Designing a minibinder against a TF-B3 domain

A tyrosine on a loop, with an arginine and a lysine close by, is the most distinctive residue of this site, offering a partner both an aromatic ring and a hydroxyl group. It belongs to our target, a TF-B3 domain-containing protein from Saliceae, of which the sequence here may cover a single domain.

Target sequence: MEQVHLFTKKLKPTHISNALSVTTHALEAFPIPEGAHMMNFEAADATDNAWRFCLSTRLTGAYPKPVLLRSSWHRFVEQKGLAPEDRVVFFMERDGANDMIRVVLYYKD

The starting design, a minibinder of 77 residues: MPGLSDKEIFERSYASMKKYADDILAFVRLYMSDPEFRALHDAAQKLLDGMTGEPAQSLLGFLDRAEDLADELEEAQ

Computed backbone of the complex, before any changes:
Amino acid sequence: MEQVHLFTKKLKPTHISNALSVTTHALEAFPIPEGAHMMNFEAADATDNAWRFCLSTRLTGAYPKPVLLRSSWHRFVEQKGLAPEDRVVFFMERDGANDMIRVVLYYKD
Amino acid sequence: MPGLSDKEIFERSYASMKKYADDILAFVRLYMSDPEFRALHDAAQKLLDGMTGEPAQSLLGFLDRAEDLADELEEAQ
């Protein structure tokens, strides 16, 4: 079992109310199809519940900043009770046959 | 940002970009350490999302690069 870090975010108020901006280097692990600007992926939480997210990049400008779109991300925020200063970590588990994305939460309080 | 219009948010964030144009790491260190500075630029980033043309795209690109650097520094800690 190999674990590959995808991104970590310390949440700020805008992430609680809107989309989650993510580090641009995370795009290396998300194979957005040529000509597209978004992809869906699933991540399993600590209790093995699956969550579907939409990763999107900006349509304009020269900087392809990725975000998790609000509609899918905010549902997760509400269910998990996430707040500013909480941290989320996305990583990939590889076992040779299947890759699985995991999301782990670290509550500040 | 309480009490600030969209124009004021843009103008203040743009001025900061100009002030730190040659030292983005100084911008990032202040962004990471000062809650009001962070809140201003987060509001600017949200305001600018989806906007086209200049000067909006220059500021948005700067803020996106600064956020990447801040996130990388947080990950290293």

Every structure below, like every gain, loss or tie, is computed rather than measured.

The tyrosine is the target's Tyr63, and its neighbours are Arg58 and Lys65. The site continues across Thr23 and Thr24 to Lys9, Lys10 and Lys12. The binder meets it mainly with helix 4, with further contacts from helices 2 and 3 and a loop. We compare each mutant with the working design, meaning the best so far, which at first is the starting design. Mutations are always in the binder.

We begin with Asp42Arg/Arg65Phe. Asp42, in helix 3, forms a salt bridge with the target's Lys12, and Arg65, in helix 4, rests against the target's Tyr63. The mutant comes out far behind in the prediction, with no reliable placement on the target. An arginine facing a lysine plausibly turns attraction into repulsion, but either mutation could be responsible.

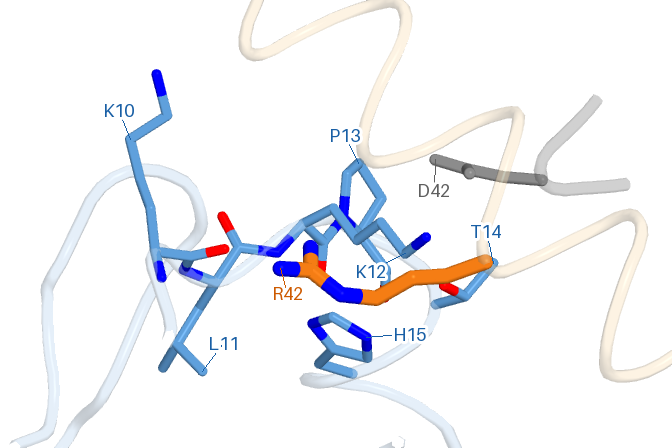
Asp42Arg is overlaid on the earlier pose near target Lys12 and Thr14, with the old side chain gray, the new one orange and the target's residues blue. Dashes in these pictures mark polar contacts in a single prediction; only those that persist from model to model count as bonds in the text.

Arg38Glu reverses a charge in helix 3, where the arginine only grazes the target's Lys10 and Lys12. In the prediction it comes out far behind, and its position on the target is uncertain. Charge alone would suggest that glutamate suits two lysines, so these contacts do not explain the result.

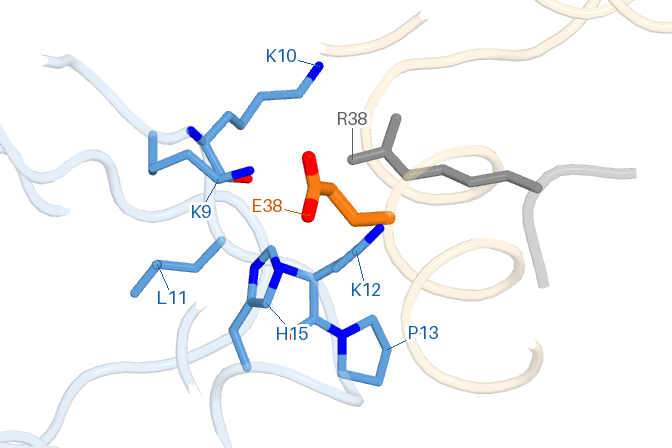
Arg38Glu is overlaid on the earlier pose near target Lys10 and Lys12.

Asp64Ala trims a helix 4 residue that pairs with the target's Arg58 and lies against its Tyr63 and Lys65. This mutant comes out a long way behind, without a dependable model of the complex. Alanine gives up both the charge and part of the side chain, and both losses may matter.

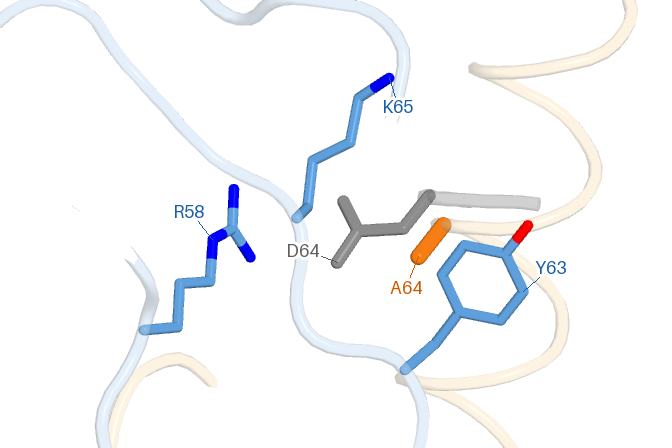
Asp64Ala is shown with target Arg58, Tyr63 and Lys65.

Next is Gly53Ser/Glu75Asp. Gly53 lies in a loop with no lasting target contact, while Glu75, near the end of helix 4, touches the target's His5 and Thr8 and hydrogen bonds to the Thr8 backbone. The pair comes out ahead in the prediction and becomes the working design. Ser53 still has no regular partner, and Asp75 keeps only His5. Elsewhere, binder Arg38 gains a salt bridge to target Glu85, and binder Asp42 gains hydrogen bonds to the side chain and backbone of target Thr14. Helix 3 may be seated better, though we cannot credit either mutation alone.

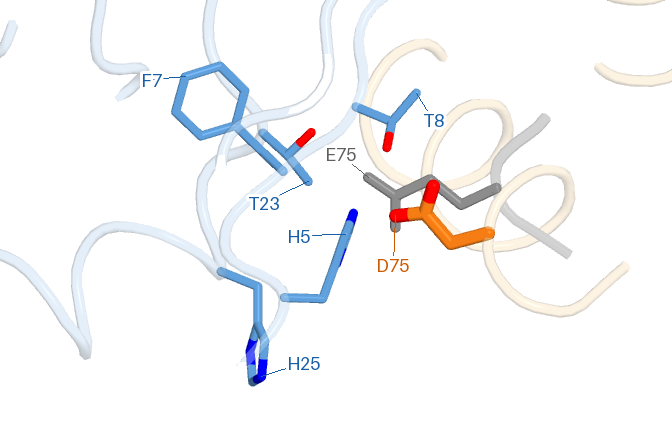
Glu75Asp is shown with target His5, Phe7 and Thr8.

Ser16Tyr places a large ring in helix 1, where the serine has no consistent contact with the target. The prediction comes out about level, so we keep serine. Tyrosine finds no partner either, which probably explains the tie. Binder Arg38 moves away from target Lys10 and Glu85, and the bond from binder Asp42 to the target's Thr14 backbone disappears, at no evident net cost.

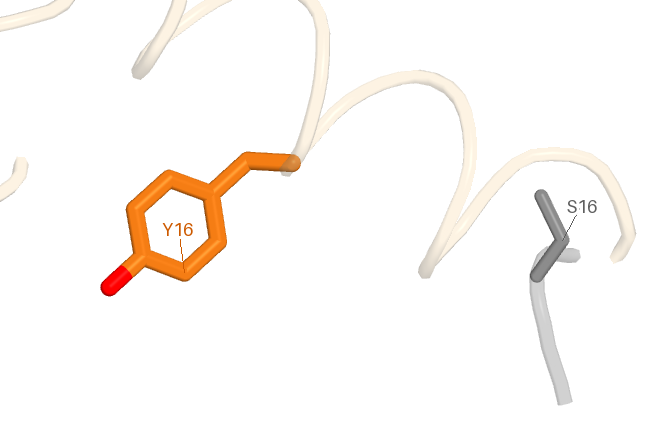
Ser16Tyr is shown with the old binder overlaid on the new pose and no target residue near enough to draw.

Asp42Gln/Asp68Gln replaces two acids with amides. Asp42 now touches the target's Lys12 and bonds to its Thr14. Asp68, in helix 4, sits against target Thr23, pairs with Lys65, and hydrogen bonds to Tyr63 and to both the side chain and backbone of Thr24. The mutant comes out far behind, and no convincing complex emerges. Longer, neutral side chains may fit these polar networks poorly, but their effects cannot be separated here.

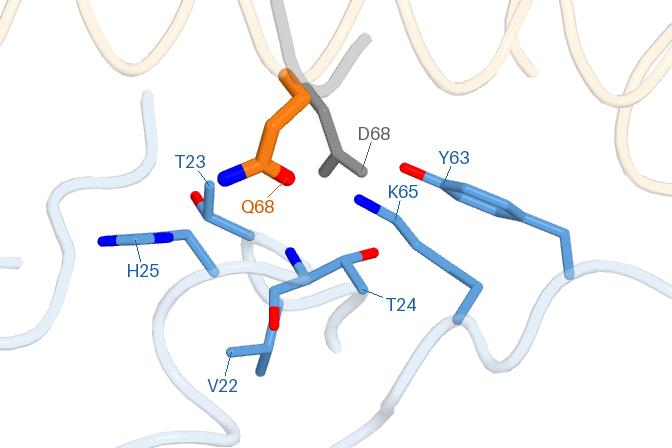
Asp68Gln is overlaid on the earlier pose near target Thr24, Tyr63 and Lys65.

In Arg38Tyr/Glu74Asp, the outgoing arginine pairs with target Glu85 while lying near the like charge of Lys10. Glu74, in helix 4, forms salt bridges to the target's Lys10 and Arg87. The prediction puts this mutant behind. Tyr38 settles against target Lys12, Thr14 and His15 and hydrogen bonds to the histidine, while Asp74 keeps only Lys10. Binder Tyr31 loses its bond to target Lys12, and binder Asp42 loses contact with Lys12 and the Thr14 backbone. The ring may disturb its neighbours, the shorter acid may fall short of Arg87, or both.

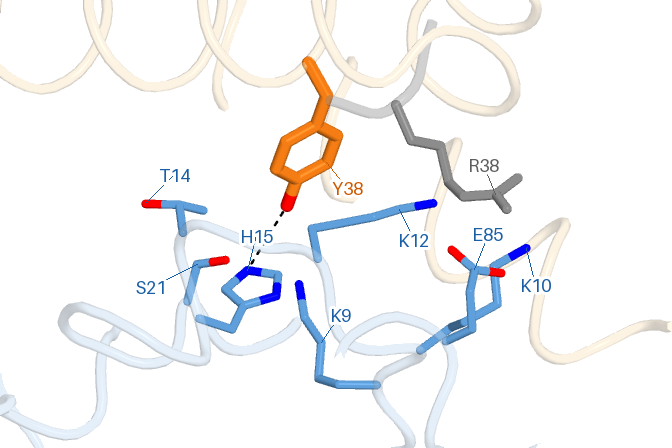
Arg38Tyr is shown with target Lys10, Lys12, Thr14, His15 and Glu85.

Asp64Phe/Asp68Gln changes both aspartates beside the target's Tyr63, the first paired with its Arg58 and the second with its Lys65. Together they come out far behind, leaving no trustworthy structure to inspect. A likely reason is the loss of negative charge opposite this basic loop.

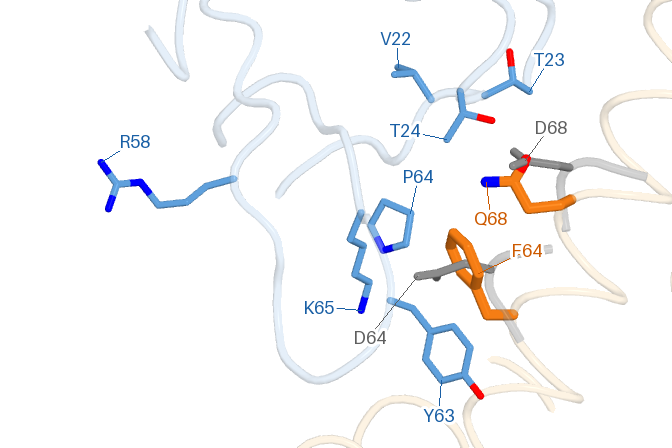
Asp64Phe and Asp68Gln are shown with target Thr24, Arg58, Tyr63 and Lys65.

Now consider Asp42Asn/Asp71Leu. Asp42 lies against the target's Lys12 and Thr14, and Asp71, in helix 4, makes a salt bridge to target Lys9 and a hydrogen bond to Thr23. The mutant comes out far behind in the prediction and cannot be placed with confidence. Asparagine keeps the shape of aspartate without its charge, and a leucine side chain can make neither polar interaction, so either could contribute.

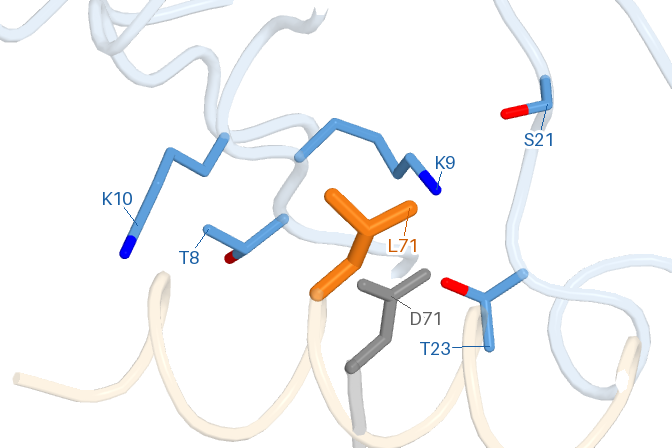
Asp71Leu is overlaid on the earlier pose near target Lys9 and Thr23.

Asp22Gly/Asp42Lys alters a loop residue with no regular target partner, along with the aspartate beside target Lys12 and Thr14. It comes out far behind, with the binding arrangement unresolved. Repulsion between the new lysine and target Lys12 is plausible, although glycine might also loosen the binder's loop.

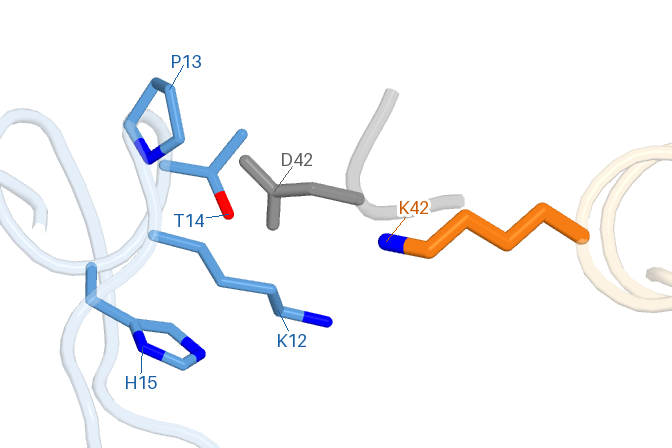
Asp42Lys is overlaid on the earlier pose near target Lys12 and Thr14.

Leu60Gln puts a polar side chain in helix 4, where leucine leans on the target's Arg58. By a wide margin, the mutant comes out behind. Gln60 still touches Arg58, but binder Arg38 leaves target Lys10 and Glu85, and binder Asp42 no longer rests on target Lys12. Arginine has a hydrocarbon stem as well as a charged tip, and leucine may suit that stem better or help keep the binder in shape.

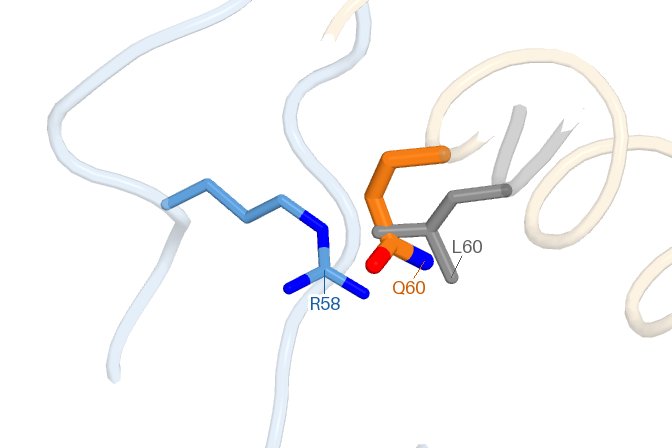
Leu60Gln is shown with target Arg58.

Met32Asp/Gly61Met involves two light contacts: Met32 in helix 2 brushes the target's Lys10, and Gly61 in helix 4 just reaches its Tyr63. The prediction has the mutant far behind, with no settled pose. Such slight contacts explain little. Methionine might crowd the tyrosine, or aspartate might upset the binder's own packing.

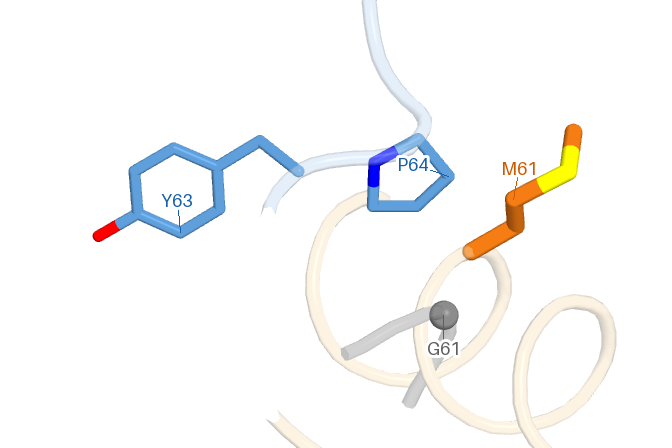
Gly61Met is shown with target Tyr63 and Pro64.

Asp68Lys is a single charge reversal at the residue that bonds to the target's Thr24, Tyr63 and Lys65. It comes out far behind and yields no reliable complex. This time the effect belongs to position 68 alone. Lysine cannot accept hydrogen bonds as a carboxylate does, and it probably repels target Lys65.

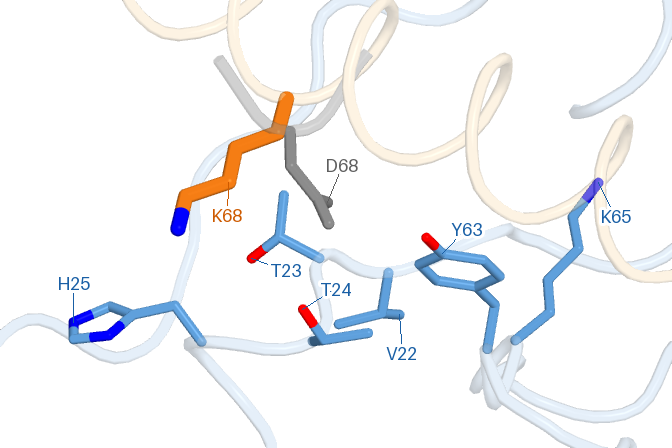
Asp68Lys is shown with target Thr23, Thr24, Tyr63 and Lys65.

Tyr31Asp/Gln57Ser shortens two side chains. Tyr31, in helix 2, lies along the target's Lys12 and hydrogen bonds to it, while Gln57, in helix 4, skims target Thr60 and Gly61. The mutant comes out a long way behind, its placement in doubt. An acid may be no substitute for the reach and surface of the ring, though the serine could share the blame.

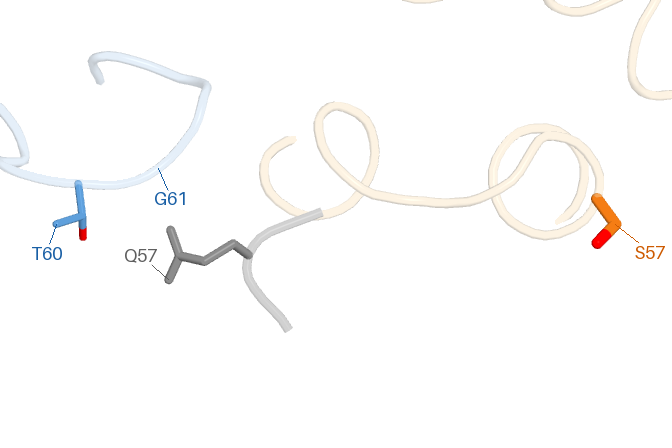
Gln57Ser is overlaid on the earlier pose near target Thr60 and Gly61.

Asp64Phe now appears alone, replacing the acid that pairs with target Arg58 and touches Tyr63 and Lys65. It comes out behind in the prediction. The ring lies against the same residues, but the salt bridge is gone. Binder Tyr31 also loses its bond to target Lys12, binder Leu60 its contact with Arg58, and binder Glu67 its salt bridge to Lys65. Since alanine fares worse, packing seems to compensate partly for the missing charge. The larger drop with Asp64Phe/Asp68Gln also suggests that Asp68Gln carries a cost of its own.

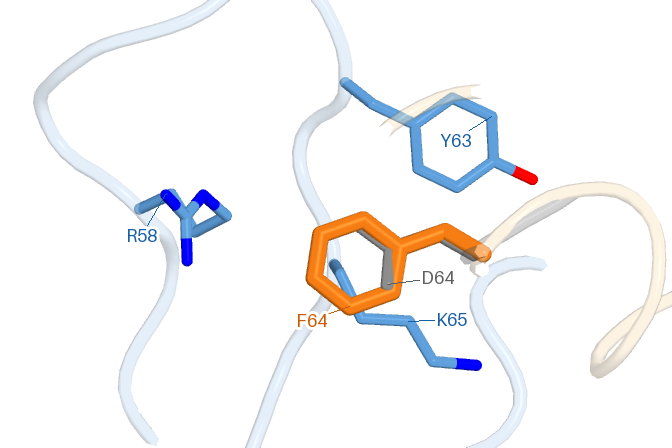
Asp64Phe is shown with target Arg58, Tyr63 and Lys65.

Lys46Val changes a helix 3 residue that rests against the target's Thr14. The mutant comes out ahead in the prediction, and valine joins the working design. It keeps the Thr14 contact, and binder Gln57 gains a hydrogen bond to target Thr60. Binder Arg38 parts from target Lys10 and Glu85, and binder Asp42 from the Thr14 backbone, so those interactions look dispensable. Valine probably helps by preserving the packing while removing a positive charge from near a basic surface.

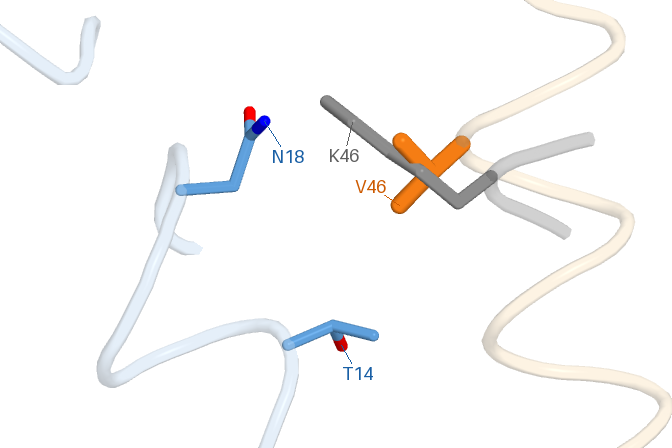
Lys46Val is shown with target Thr14 and Asn18.

Met17Phe/Asp75Glu combines a change in helix 1, where Met17 has no lasting target contact, with a return to glutamate where Asp75 now only grazes the target's Thr8. This pair comes out ahead, and both mutations are carried forward. Glu75 again lies against Thr8 and bonds to its backbone, although the bond from binder Gln57 to target Thr60 is lost. Phe17 has no regular target partner. The longer acid may reach the strand better, or the ring may firm up the binder's fold, and the pair cannot tell us which.

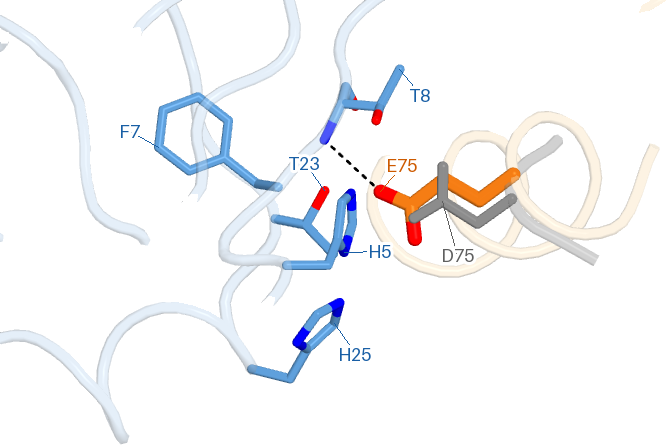
Asp75Glu is shown with target His5, Phe7 and Thr8.

Glu74Asp/Glu75Asp keeps both charges but shortens each side chain by one carbon. Glu74 pairs with the target's Lys10 and Arg87, and Glu75 bonds to its Thr8 backbone. In the prediction the mutant comes out far behind. Asp74 scarcely reaches Arg87, and Asp75 only brushes target His5 and Thr8, although binder Asp42 regains bonds to target Thr14. Reach appears to matter. Position 74 is the likelier cause, since Asp75 has appeared in an improved mutant, but neither mutation is tested alone.

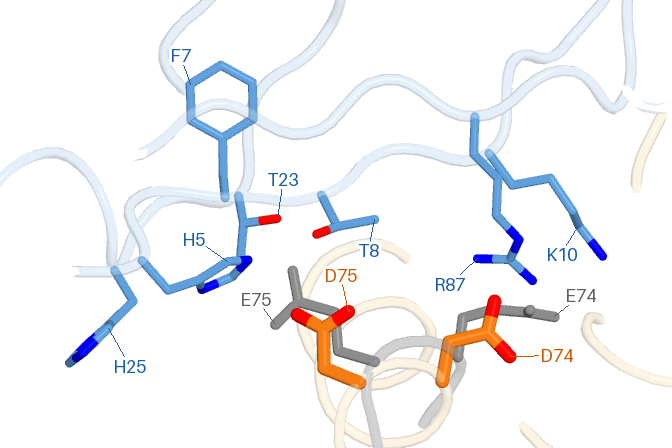
Glu74Asp and Glu75Asp are shown with target His5, Thr8, Lys10 and Arg87.

Gln57Leu/Asp68Ile makes two polar positions hydrophobic. Gln57 touches the target's Thr60, and Asp68 bonds to its Thr24, Tyr63 and Lys65. The mutant comes out far behind, with no credible pose. Isoleucine would leave those polar groups without their partner, which fits the other results at position 68, though leucine may contribute.

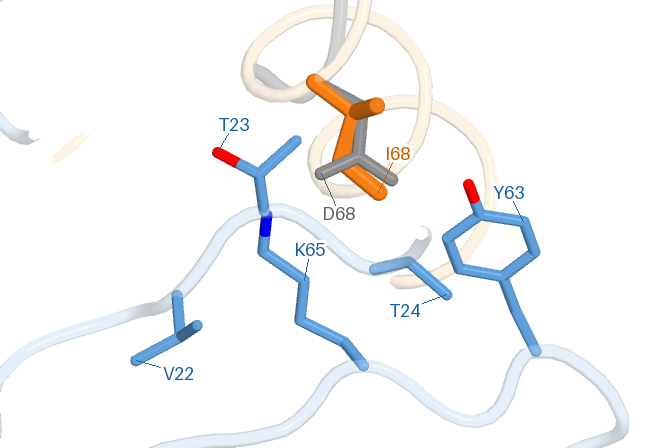
Asp68Ile is overlaid on the earlier pose near target Thr24, Tyr63 and Lys65.

The best design of the series is therefore Met17Phe/Lys46Val/Gly53Ser, with position 75 back at its original glutamate. It comes out far ahead of the starting design in the prediction, and its interface is modelled with confidence.

Final sequence: MPGLSDKEIFERSYASFKKYADDILAFVRLYMSDPEFRALHDAAQVLLDGMTSEPAQSLLGFLDRAEDLADELEEAQ

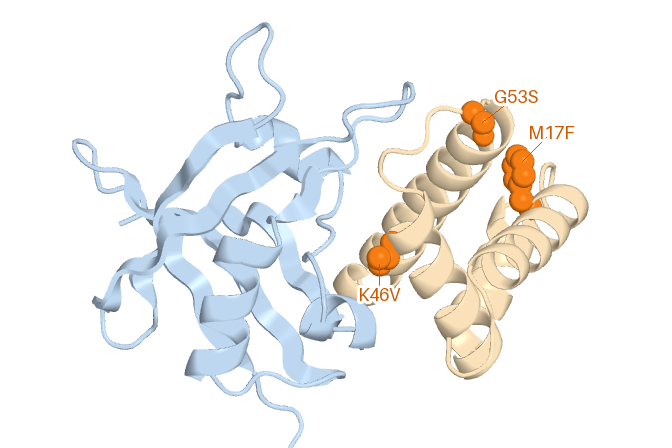
The whole final complex shows the target in pale blue and the binder in pale orange, with side chains that differ from the start as orange spheres.

What the predictions favor against this target is an acidic face on helix 4. Binder Asp64 pairs with target Arg58, and binder Asp68 ties together target Thr24, Tyr63 and Lys65. Single mutations support keeping both. Binder Glu67 reaches target Lys9, Lys12 and Lys65, and binder Asp71 meets Lys9 and Thr23, although the former is never mutated and the latter only in a pair. At the end of the helix, the length of glutamate appears useful at 74, for target Lys10 and Arg87, and less certainly at 75, for the Thr8 backbone.

Around these acids, the predictions favor nonpolar packing, with binder Leu60 against target Arg58 and binder Val46 against target Thr14 and Asn18. They also favor keeping binder Tyr31 and Asp42 beside target Lys12, on the evidence of paired mutations. The changes to avoid are neutralizing or reversing the interface acids, shortening both end glutamates, and making position 60 polar. Extra negative charge is not favored everywhere, as Arg38Glu shows: the acids that the predictions support are those placed within reach of a specific partner.